A worked example: fitting an antibody Fv to a charged, leucine-lined helical surface

The surface covered by the binder was almost entirely helical. It mixed basic and acidic side chains with a cluster of leucines, a valine, an isoleucine and two aromatic residues, and one aspartate from a nearby loop completed it. It belonged to the target, Protein RADIALIS-like 4 from Mesangiospermae, the main group of flowering plants. A binder here had to pair charges correctly while also covering greasy patches.

The binder was an antibody Fv, with a heavy chain variable domain (HC) and a light chain variable domain (LC). Every structure and every ranking below was computed, and no experiment stands behind them. Residues are numbered sequentially along each chain.

Target sequence: MASSSMSTSSWTAREDKQFEMALAKFDKDTPDRWQKIARAVGGKSTEEVKRHYELLLRDVNDIESGRYPQPRYRNTN

Starting design: VH: QVHLQQSGAELMKPGASVKISCKATGYTFELSYIEWVKQRPGHGLEWLGEIRPLDGRTHYNEKFKGKATFTTDTSSNTAYMQLSSLTSEDSAVYYCSRVDFVRNKYYWGQGTSVTVSS VL: DIVMTQATPSIPVTPGESVSISCRSNKSLPEKYGAILFYWFLQRPGQSPRLLIFRVSNRSSGVPDRFSGSGSGTAFTLRISRVEAADVGIYFCLQLLYRPFTFGAGTKLELK

In the starting design, HC Glu35 and Glu50 formed salt bridges with the target's Arg58, and HC Tyr33 packed against the same arginine. HC Phe101 lay on the target's Glu54, Leu57 and Arg58, and HC Val102 on its Trp34 and Lys50. LC Tyr33 covered the target's Glu20, Leu56, Leu57 and Val60. Some charges were poorly matched: HC Asp100 sat near the target's Glu54, and LC Arg55 near its Arg33. Each candidate below changed the running best, which at first was this starting design.

The first candidate carried HC Y33W and LC K32P, and its predicted affinity was lower, so the starting design remained the running best. HC Tyr33, in CDR-H1, had packed on the target's Arg58, and LC Lys32, in CDR-L1, on its Val60. The model gave no reliable placement for the altered complex, so new contacts cannot be described. Proline is shorter than lysine and uncharged, which may have cost contact, but the two mutations were not separated.

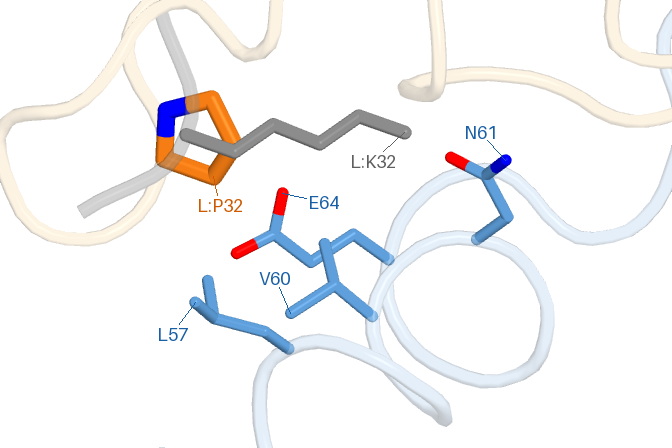
LC K32P near the target's Leu57, Val60, Asn61 and Glu64, with the old side chain in gray, the new one in orange and the target's residues in blue. Each close-up shows one of several predicted models, with close polar atoms joined by dashes; only those that persist from model to model count as bonds in the text.

The next candidate combined HC Y33F with HC R52Y, in CDR-H2. It was predicted to bind better and became the running best. Phe33 kept its packing on the target's Arg58 and added Val60. Arg52 had only brushed the target's Leu55; Tyr52 lay loosely near both Arg51 and Leu55. The binder also settled into a somewhat different pose. A likely contribution was the removal of a positive charge from the neighborhood of the target's Arg51, though the pair was tested only together.

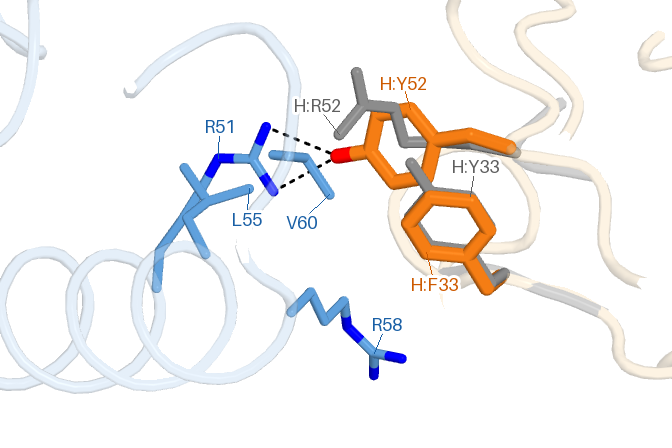
HC Y33F and R52Y near the target's Arg51, Leu55, Arg58 and Val60, with the old binder laid onto the new pose.

Four mutations came next: HC L31Y and D100G, with LC Y33N and R55G. Predicted affinity decreased sharply, and the running best stood. Before the change, HC Leu31 packed on the target's Arg51, while LC Tyr33 packed on its Glu20, Leu23, Leu56 and Leu57. HC Asp100 and LC Arg55 each faced a like charge, Glu54 and Arg33 respectively. No trustworthy pose was obtained for the variant. Asparagine is smaller and more polar than tyrosine and probably suited the leucines poorly, but four simultaneous changes leave the blame unassigned.

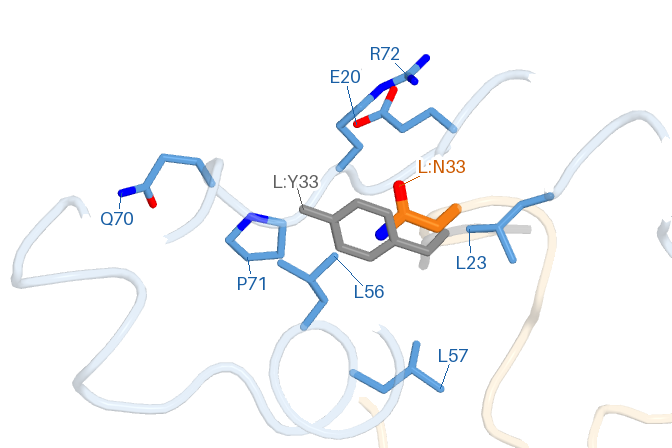
LC Y33N near the target's Glu20, Leu23, Leu56 and Leu57, with the variant laid onto the earlier design's pose.

Another four-part candidate joined HC Y52R to LC P30L, L97D and R99I. The combination was computed to be strongly unfavorable and was not carried forward. HC Tyr52 had rested lightly near the target's Arg51 and Leu55, and LC Arg99, in CDR-L3, had made a side-chain hydrogen bond to the backbone of the target's Arg58. LC Pro30 and Leu97 had no steady target contact. The variant's own contacts could not be modelled with confidence. Isoleucine cannot make arginine's side-chain hydrogen bond, and Y52R restored a positive charge near Arg51; either may have contributed.

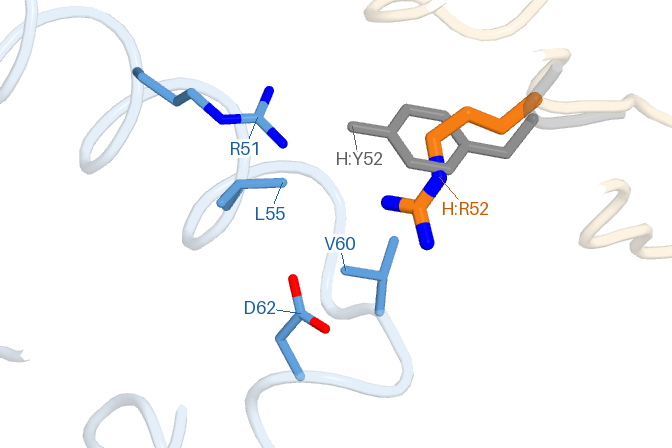
HC Y52R near the target's Arg51, Leu55, Val60 and Asp62, with the variant laid onto the earlier design's pose.

The following candidate held HC S32A and F101I together with LC I36L and R99G. Its predicted affinity was about the same, so the running best did not change. HC Phe101, in CDR-H3, had packed on the target's Tyr53, Glu54, Leu57 and Arg58; Ile101 kept only Glu54 and Leu57, along with the backbone hydrogen bond to Glu54. LC Gly99 lost the bond to Arg58's backbone and merely grazed Val60. HC Ser32 and LC Ile36 touched nothing steadily, before or after. The pose shifted, and HC Arg57 lost a salt bridge with the target's Asp62, while HC Tyr52 now packed on Leu55 and LC Arg55 paired with Asp29. These gains may have offset the losses.

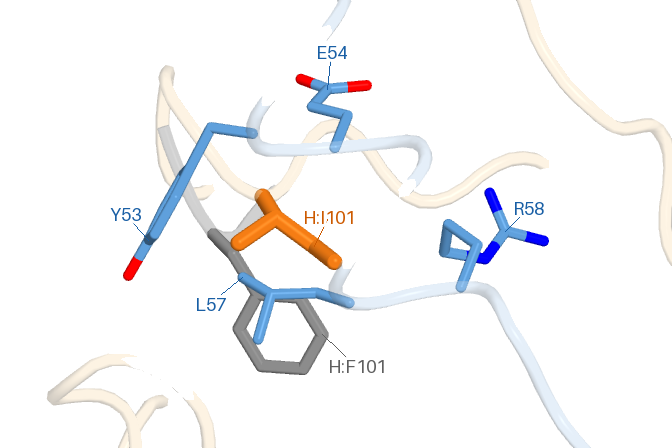
HC F101I near the target's Tyr53, Glu54, Leu57 and Arg58.

HC Y52R was then tried again, this time with LC F54K. Predicted affinity was far lower, and the running best was retained. LC Phe54, a framework residue, had packed on the target's Asp29, while HC Tyr52 still lay near Arg51 and Leu55. Again the model offered no dependable pose. Arginine beside the target's Arg51 would be expected to repel it, which fits the result without excluding a cost from losing Phe54.

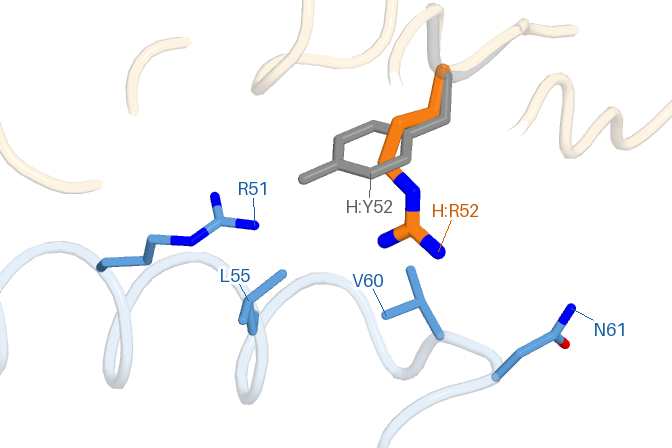
HC Y52R near the target's Arg51, Leu55, Val60 and Asn61, with the variant laid onto the earlier design's pose.

In the next candidate, both mutations were in CDR-H1: HC S32T and F33E. It was predicted to bind worse and was set aside, even though it gained polar contacts. Thr32 formed a hydrogen bond with the target's Arg58, and Glu33 a salt bridge with the same residue. In exchange, position 33 lost its packing on Val60, HC Arg57 lost its salt bridge with Asp62, and HC Phe101 no longer packed on Tyr53. Glutamate is charged where phenylalanine is greasy, so the new salt bridge may not have repaid the lost nonpolar contact.

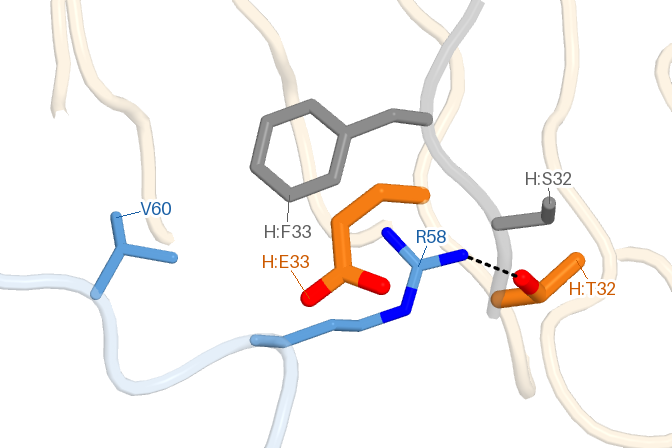
HC S32T and F33E near the target's Arg58 and Val60.

HC L54Q and V99Y formed the next pair, and the change was computed to be unfavorable. The running best was kept. HC Leu54 had no steady target contact, and HC Val99 only skimmed the target's Arg58. With so little contact beforehand and no reliable pose afterward, the contacts do not explain the drop.

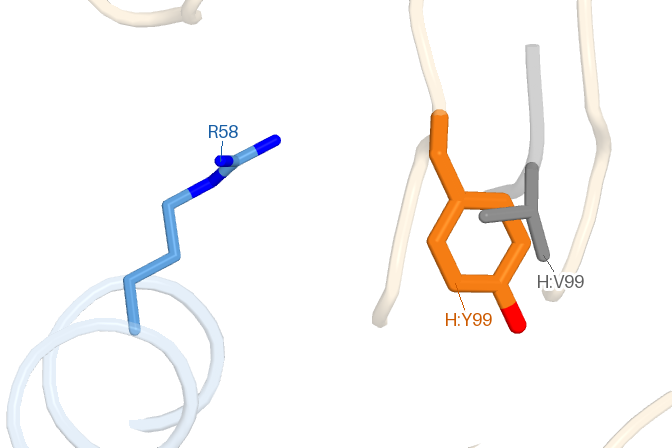
HC V99Y near the target's Arg58.

HC D100S came next, paired with LC F101W. Predicted affinity increased, and this candidate became the running best. In CDR-H3, Asp100 had been close to the target's Glu54, negative beside negative; Ser100 formed a hydrogen bond with that glutamate instead. HC Val102 gained packing on Tyr53, though HC Arg57 lost its salt bridge with Asp62. LC residue 101 had no steady target contact in either form. Relief of the charge clash is the plainest reading, although LC F101W was never tested apart from it.

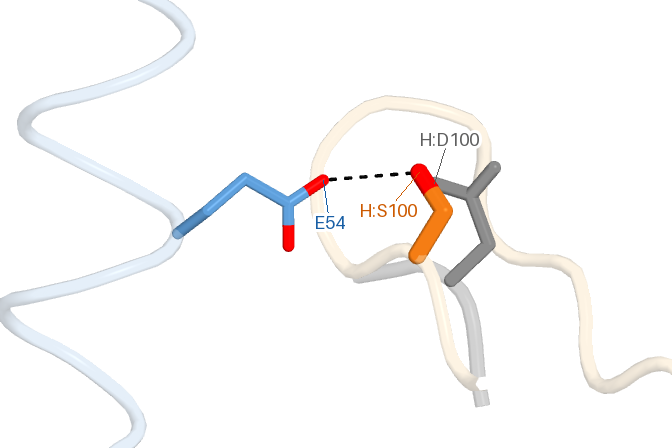
HC D100S near the target's Glu54.

HC F101I returned, now accompanied by LC K32L. The candidate was predicted to bind much worse and was dropped. In the running best, HC Phe101 packed on the target's Tyr53, Glu54, Leu57 and Arg58, and LC Lys32 both packed on Leu57 and formed a salt bridge with Asp59. The variant's pose was too uncertain to read. Leucine cannot form lysine's salt bridge, which may have mattered, since F101I had been tolerated in an earlier combination. The background had changed since then, however, so this remains a suspicion.

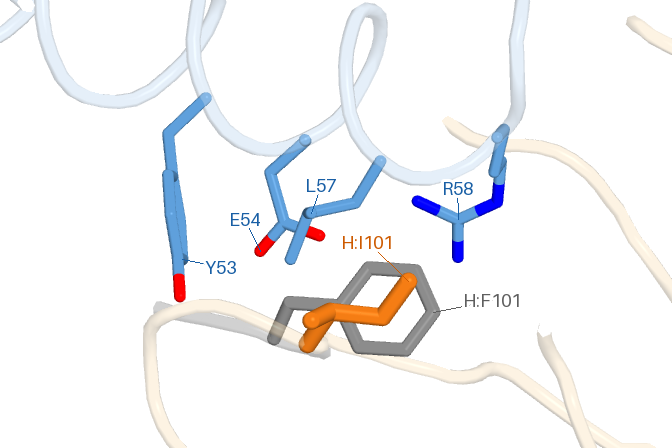
HC F101I near the target's Tyr53, Glu54, Leu57 and Arg58, with the variant laid onto the earlier design's pose.

The next candidate paired HC R57M with HC S100G. A large fall in predicted affinity followed, and the running best remained in place. HC Arg57, in CDR-H2, now lay only loosely near the target's Val60, whereas HC Ser100 held its hydrogen bond to Glu54. Glycine has no side chain with which to make that bond, a probable part of the loss. No confident structure was available to confirm it, and R57M was not isolated.

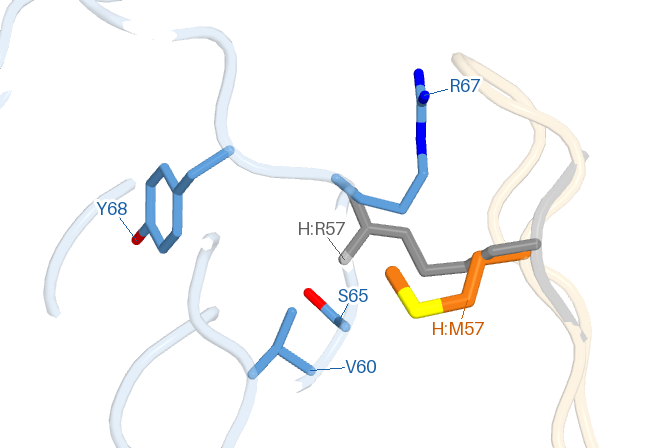
HC R57M near the target's Val60, Ser65, Arg67 and Tyr68, with the variant laid onto the earlier design's pose.

HC L54I was next combined with LC Y33S. The result was computed to be highly unfavorable, so neither mutation was kept. HC Leu54 had come only loosely near the target's Ser4 and Arg51. LC Tyr33, by contrast, packed on Glu20, Leu23, Leu56 and Leu57. The altered complex had no dependable pose. Serine, small and polar, probably could not cover that leucine patch, although the effect of L54I was not measured separately by the model.

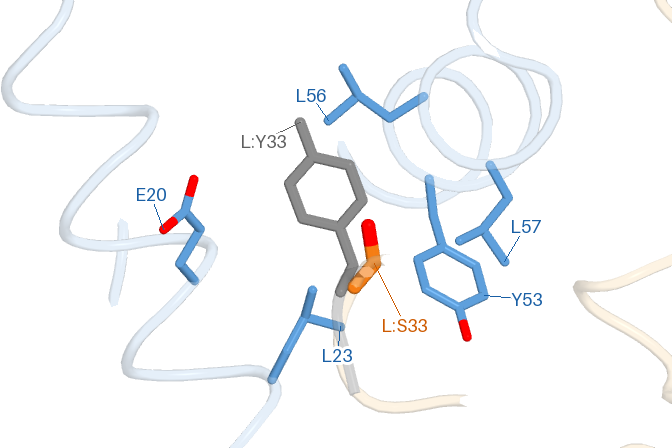
LC Y33S near the target's Glu20, Leu23, Tyr53, Leu56 and Leu57, with the variant laid onto the earlier design's pose.

Two enlargements followed, HC V102I and LC A35M. Predicted affinity was lower, and the running best was unchanged. HC Val102 had packed on the target's Trp34, Lys50, Tyr53 and Glu54, with a backbone hydrogen bond to Glu54. In a shifted pose, Ile102 packed instead on His52, Leu55, Leu56 and Asp59 and bonded through its backbone to Asp59. LC Met35 packed on Arg51, Glu54 and Leu55, where Ala35 had only neared Tyr53. Meanwhile the hydrogen bonds from HC Ser100 and the Phe101 backbone to Glu54, and from HC Asn104 to Asp29, disappeared. The added bulk may have displaced the loop, but which mutation did so is unknown.

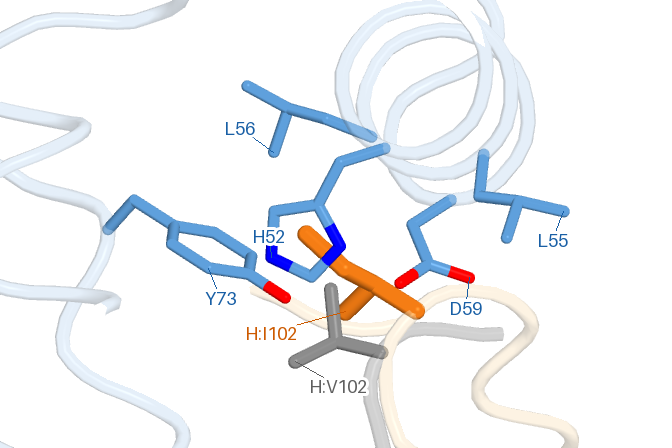
HC V102I near the target's His52, Leu55, Leu56, Asp59 and Tyr73, with the old binder laid onto the new pose.

LC E31K and I36T, both in CDR-L1, made up the next candidate. It was predicted to bind better and became the running best. Neither position had steady contact with the target before or after the change, so the contacts do not account for the improvement.

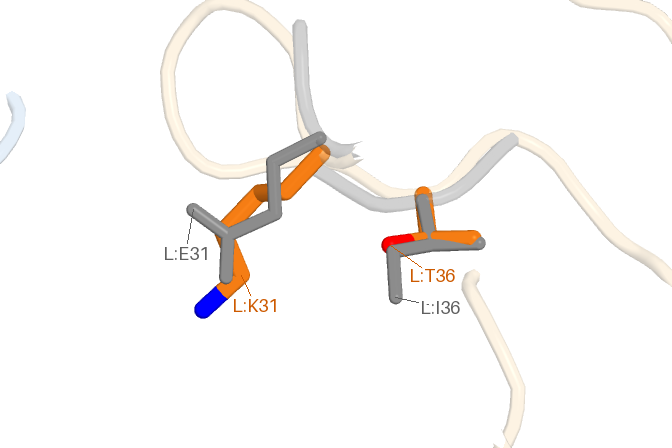
LC E31K and I36T, with the old binder laid onto the new pose and no target residue close enough to be drawn.

HC N104D was then joined with LC Y98F, and predicted affinity was far lower. The running best stayed as it was. HC Asn104 had formed a hydrogen bond with the target's Asp29; Asp104 placed a second negative charge beside it. LC Tyr98, which had lightly approached Asn61, lost even that contact as Phe98, and the pose shifted. Repulsion between the two aspartates probably contributed, though the share due to Y98F is unresolved.

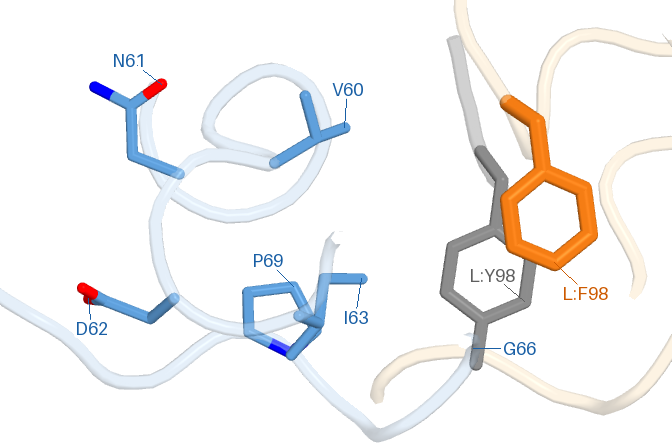
LC Y98F near the target's Val60, Asn61, Asp62 and Ile63.

HC Y52R appeared once more, alongside HC D55V. The pair was computed to be unfavorable, and the running best was retained. By this stage HC Tyr52 made a hydrogen bond to the target's Arg51 and packed on Leu55. Arg52 kept the Leu55 contact but brought its positive charge close to Arg51. Val55 gained packing on Glu64, where Asp55 had made no steady contact, and the pose moved. Charge repulsion at Arg51 is again a reasonable inference.

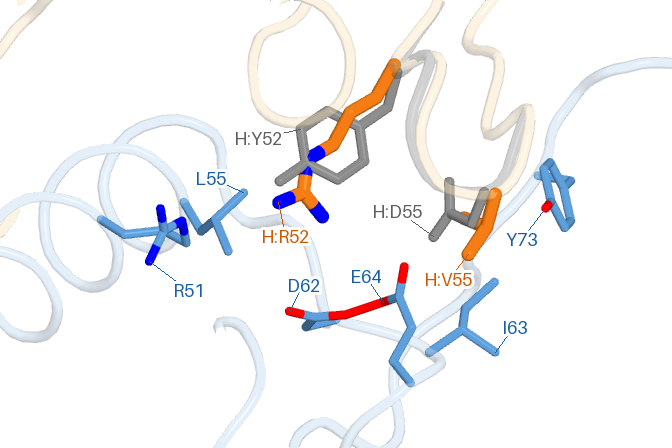
HC Y52R and D55V near the target's Arg51, Leu55, Asp62, Ile63 and Glu64, with the old binder laid onto the new pose.

A four-part candidate brought together HC E30P, L31D and R103E with LC L29I. Predicted affinity was higher, and all four mutations entered the running best. HC Leu31 had merely skirted the target's Arg51; Asp31 formed a salt bridge with it. The other three positions made no steady target contact in either form. In the shifted pose, HC Phe33 also packed on Leu55 and LC Tyr98 on Val60. Opposite charges at Arg51 offer a natural explanation, but the other mutations cannot be ruled out as contributors.

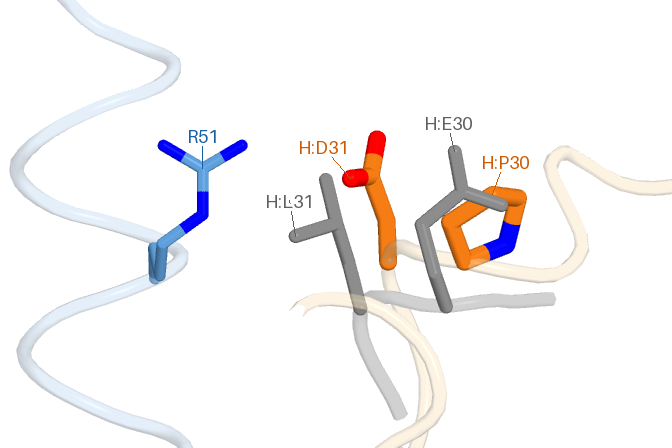
HC E30P and L31D near the target's Arg51.

The last candidate combined HC E50P with LC R55Y. It was predicted to bind worse, and the running best was left unchanged. HC Glu50 had held a salt bridge with the target's Arg58; Pro50 only came near it. LC Tyr55 removed a like-charge approach to Arg33 and lay loosely by Leu57. LC Lys32 gained packing on Glu64, LC Tyr33 a backbone hydrogen bond to Tyr53, and LC Trp101 packing on Arg58. Against these, HC Tyr52 lost its packing on Leu55, HC Val99 its backbone hydrogen bond to Arg58, and LC Leu37 its packing on Leu57. Proline's inability to pair with Arg58 probably outweighed the gains.

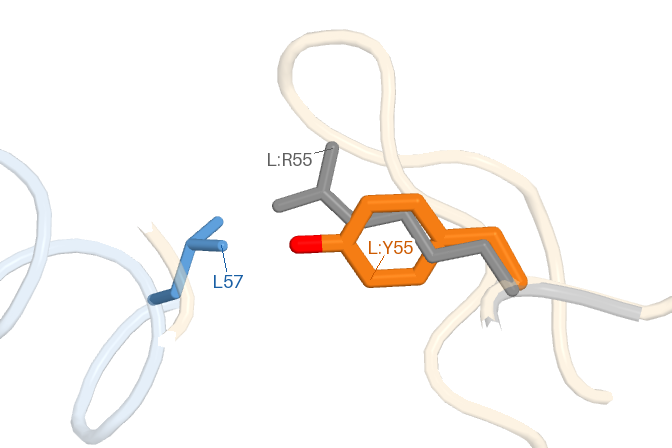
LC R55Y near the target's Leu57, with the old binder laid onto the new pose.

The overall best was therefore the candidate that introduced HC E30P, L31D and R103E with LC L29I, on top of the mutations already accepted. Its predicted affinity was far higher than that of the starting design, and its modelled interface was confident.

Final design: VH: QVHLQQSGAELMKPGASVKISCKATGYTFPDSFIEWVKQRPGHGLEWLGEIYPLDGRTHYNEKFKGKATFTTDTSSNTAYMQLSSLTSEDSAVYYCSRVSFVENKYYWGQGTSVTVSS VL: DIVMTQATPSIPVTPGESVSISCRSNKSIPKKYGATLFYWFLQRPGQSPRLLIFRVSNRSSGVPDRFSGSGSGTAFTLRISRVEAADVGIYFCLQLLYRPWTFGAGTKLELK

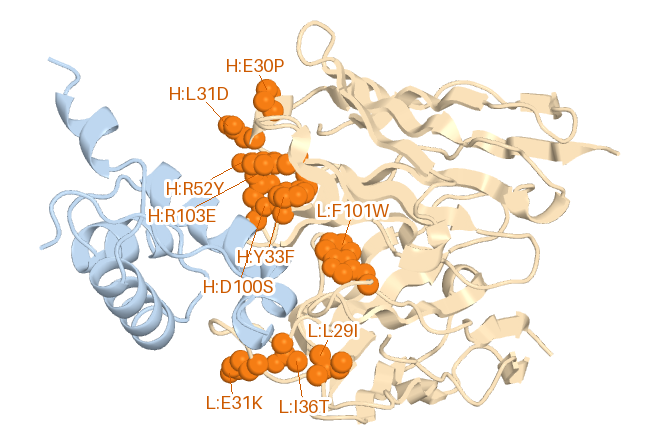
The whole final complex, with the target in pale blue, the binder in pale orange and the side chains that differ from the start as orange spheres.

Taken together, the predictions favored a binder that answered each charge on this target with its opposite and kept greasy or aromatic side chains over the leucines. Around the target's Arg58, HC Glu35 and Glu50 supplied acidic partners, and the one candidate that replaced Glu50 ranked lower. HC position 33 did best as phenylalanine, over Arg58, Leu55 and Val60; tryptophan and glutamate there both appeared in weaker-ranked pairs. Near Arg51, the predictions favored aspartate at HC 31 and tyrosine at HC 52. Arginine at HC 52 ranked lower in all three combinations that contained it, the most consistent warning of the series.

Close to the target's Glu54, HC 100 favored a small side chain able to form a hydrogen bond: serine replaced aspartate in a better-ranked pair, and glycine appeared only in poor ones. HC Phe101 added broad packing, but its need is less certain, since isoleucine ranked level in one combination and far lower in another. HC Val102 and Asn104 suited their places beside Trp34 and Asp29, and the larger or acidic replacements tried there came in lower-ranked pairs.

On the light chain, Tyr33 covered the leucine patch, and both small polar replacements fell in candidates that ranked far lower. Lys32 favored a positive charge facing the target's acidic residues, ending in a salt bridge with Glu64. Arg99 contacted Arg58's backbone, Asp59, Asn61 and Asp62 in the final model, yet its loss was tolerated once, so its importance is unsettled. The chief things to avoid were arginine near Arg51, acidic side chains near Glu54 or Asp29, and small polar residues over the leucines. Because most mutations were tested in company, these are preferences suggested by the predictions, not proven rules.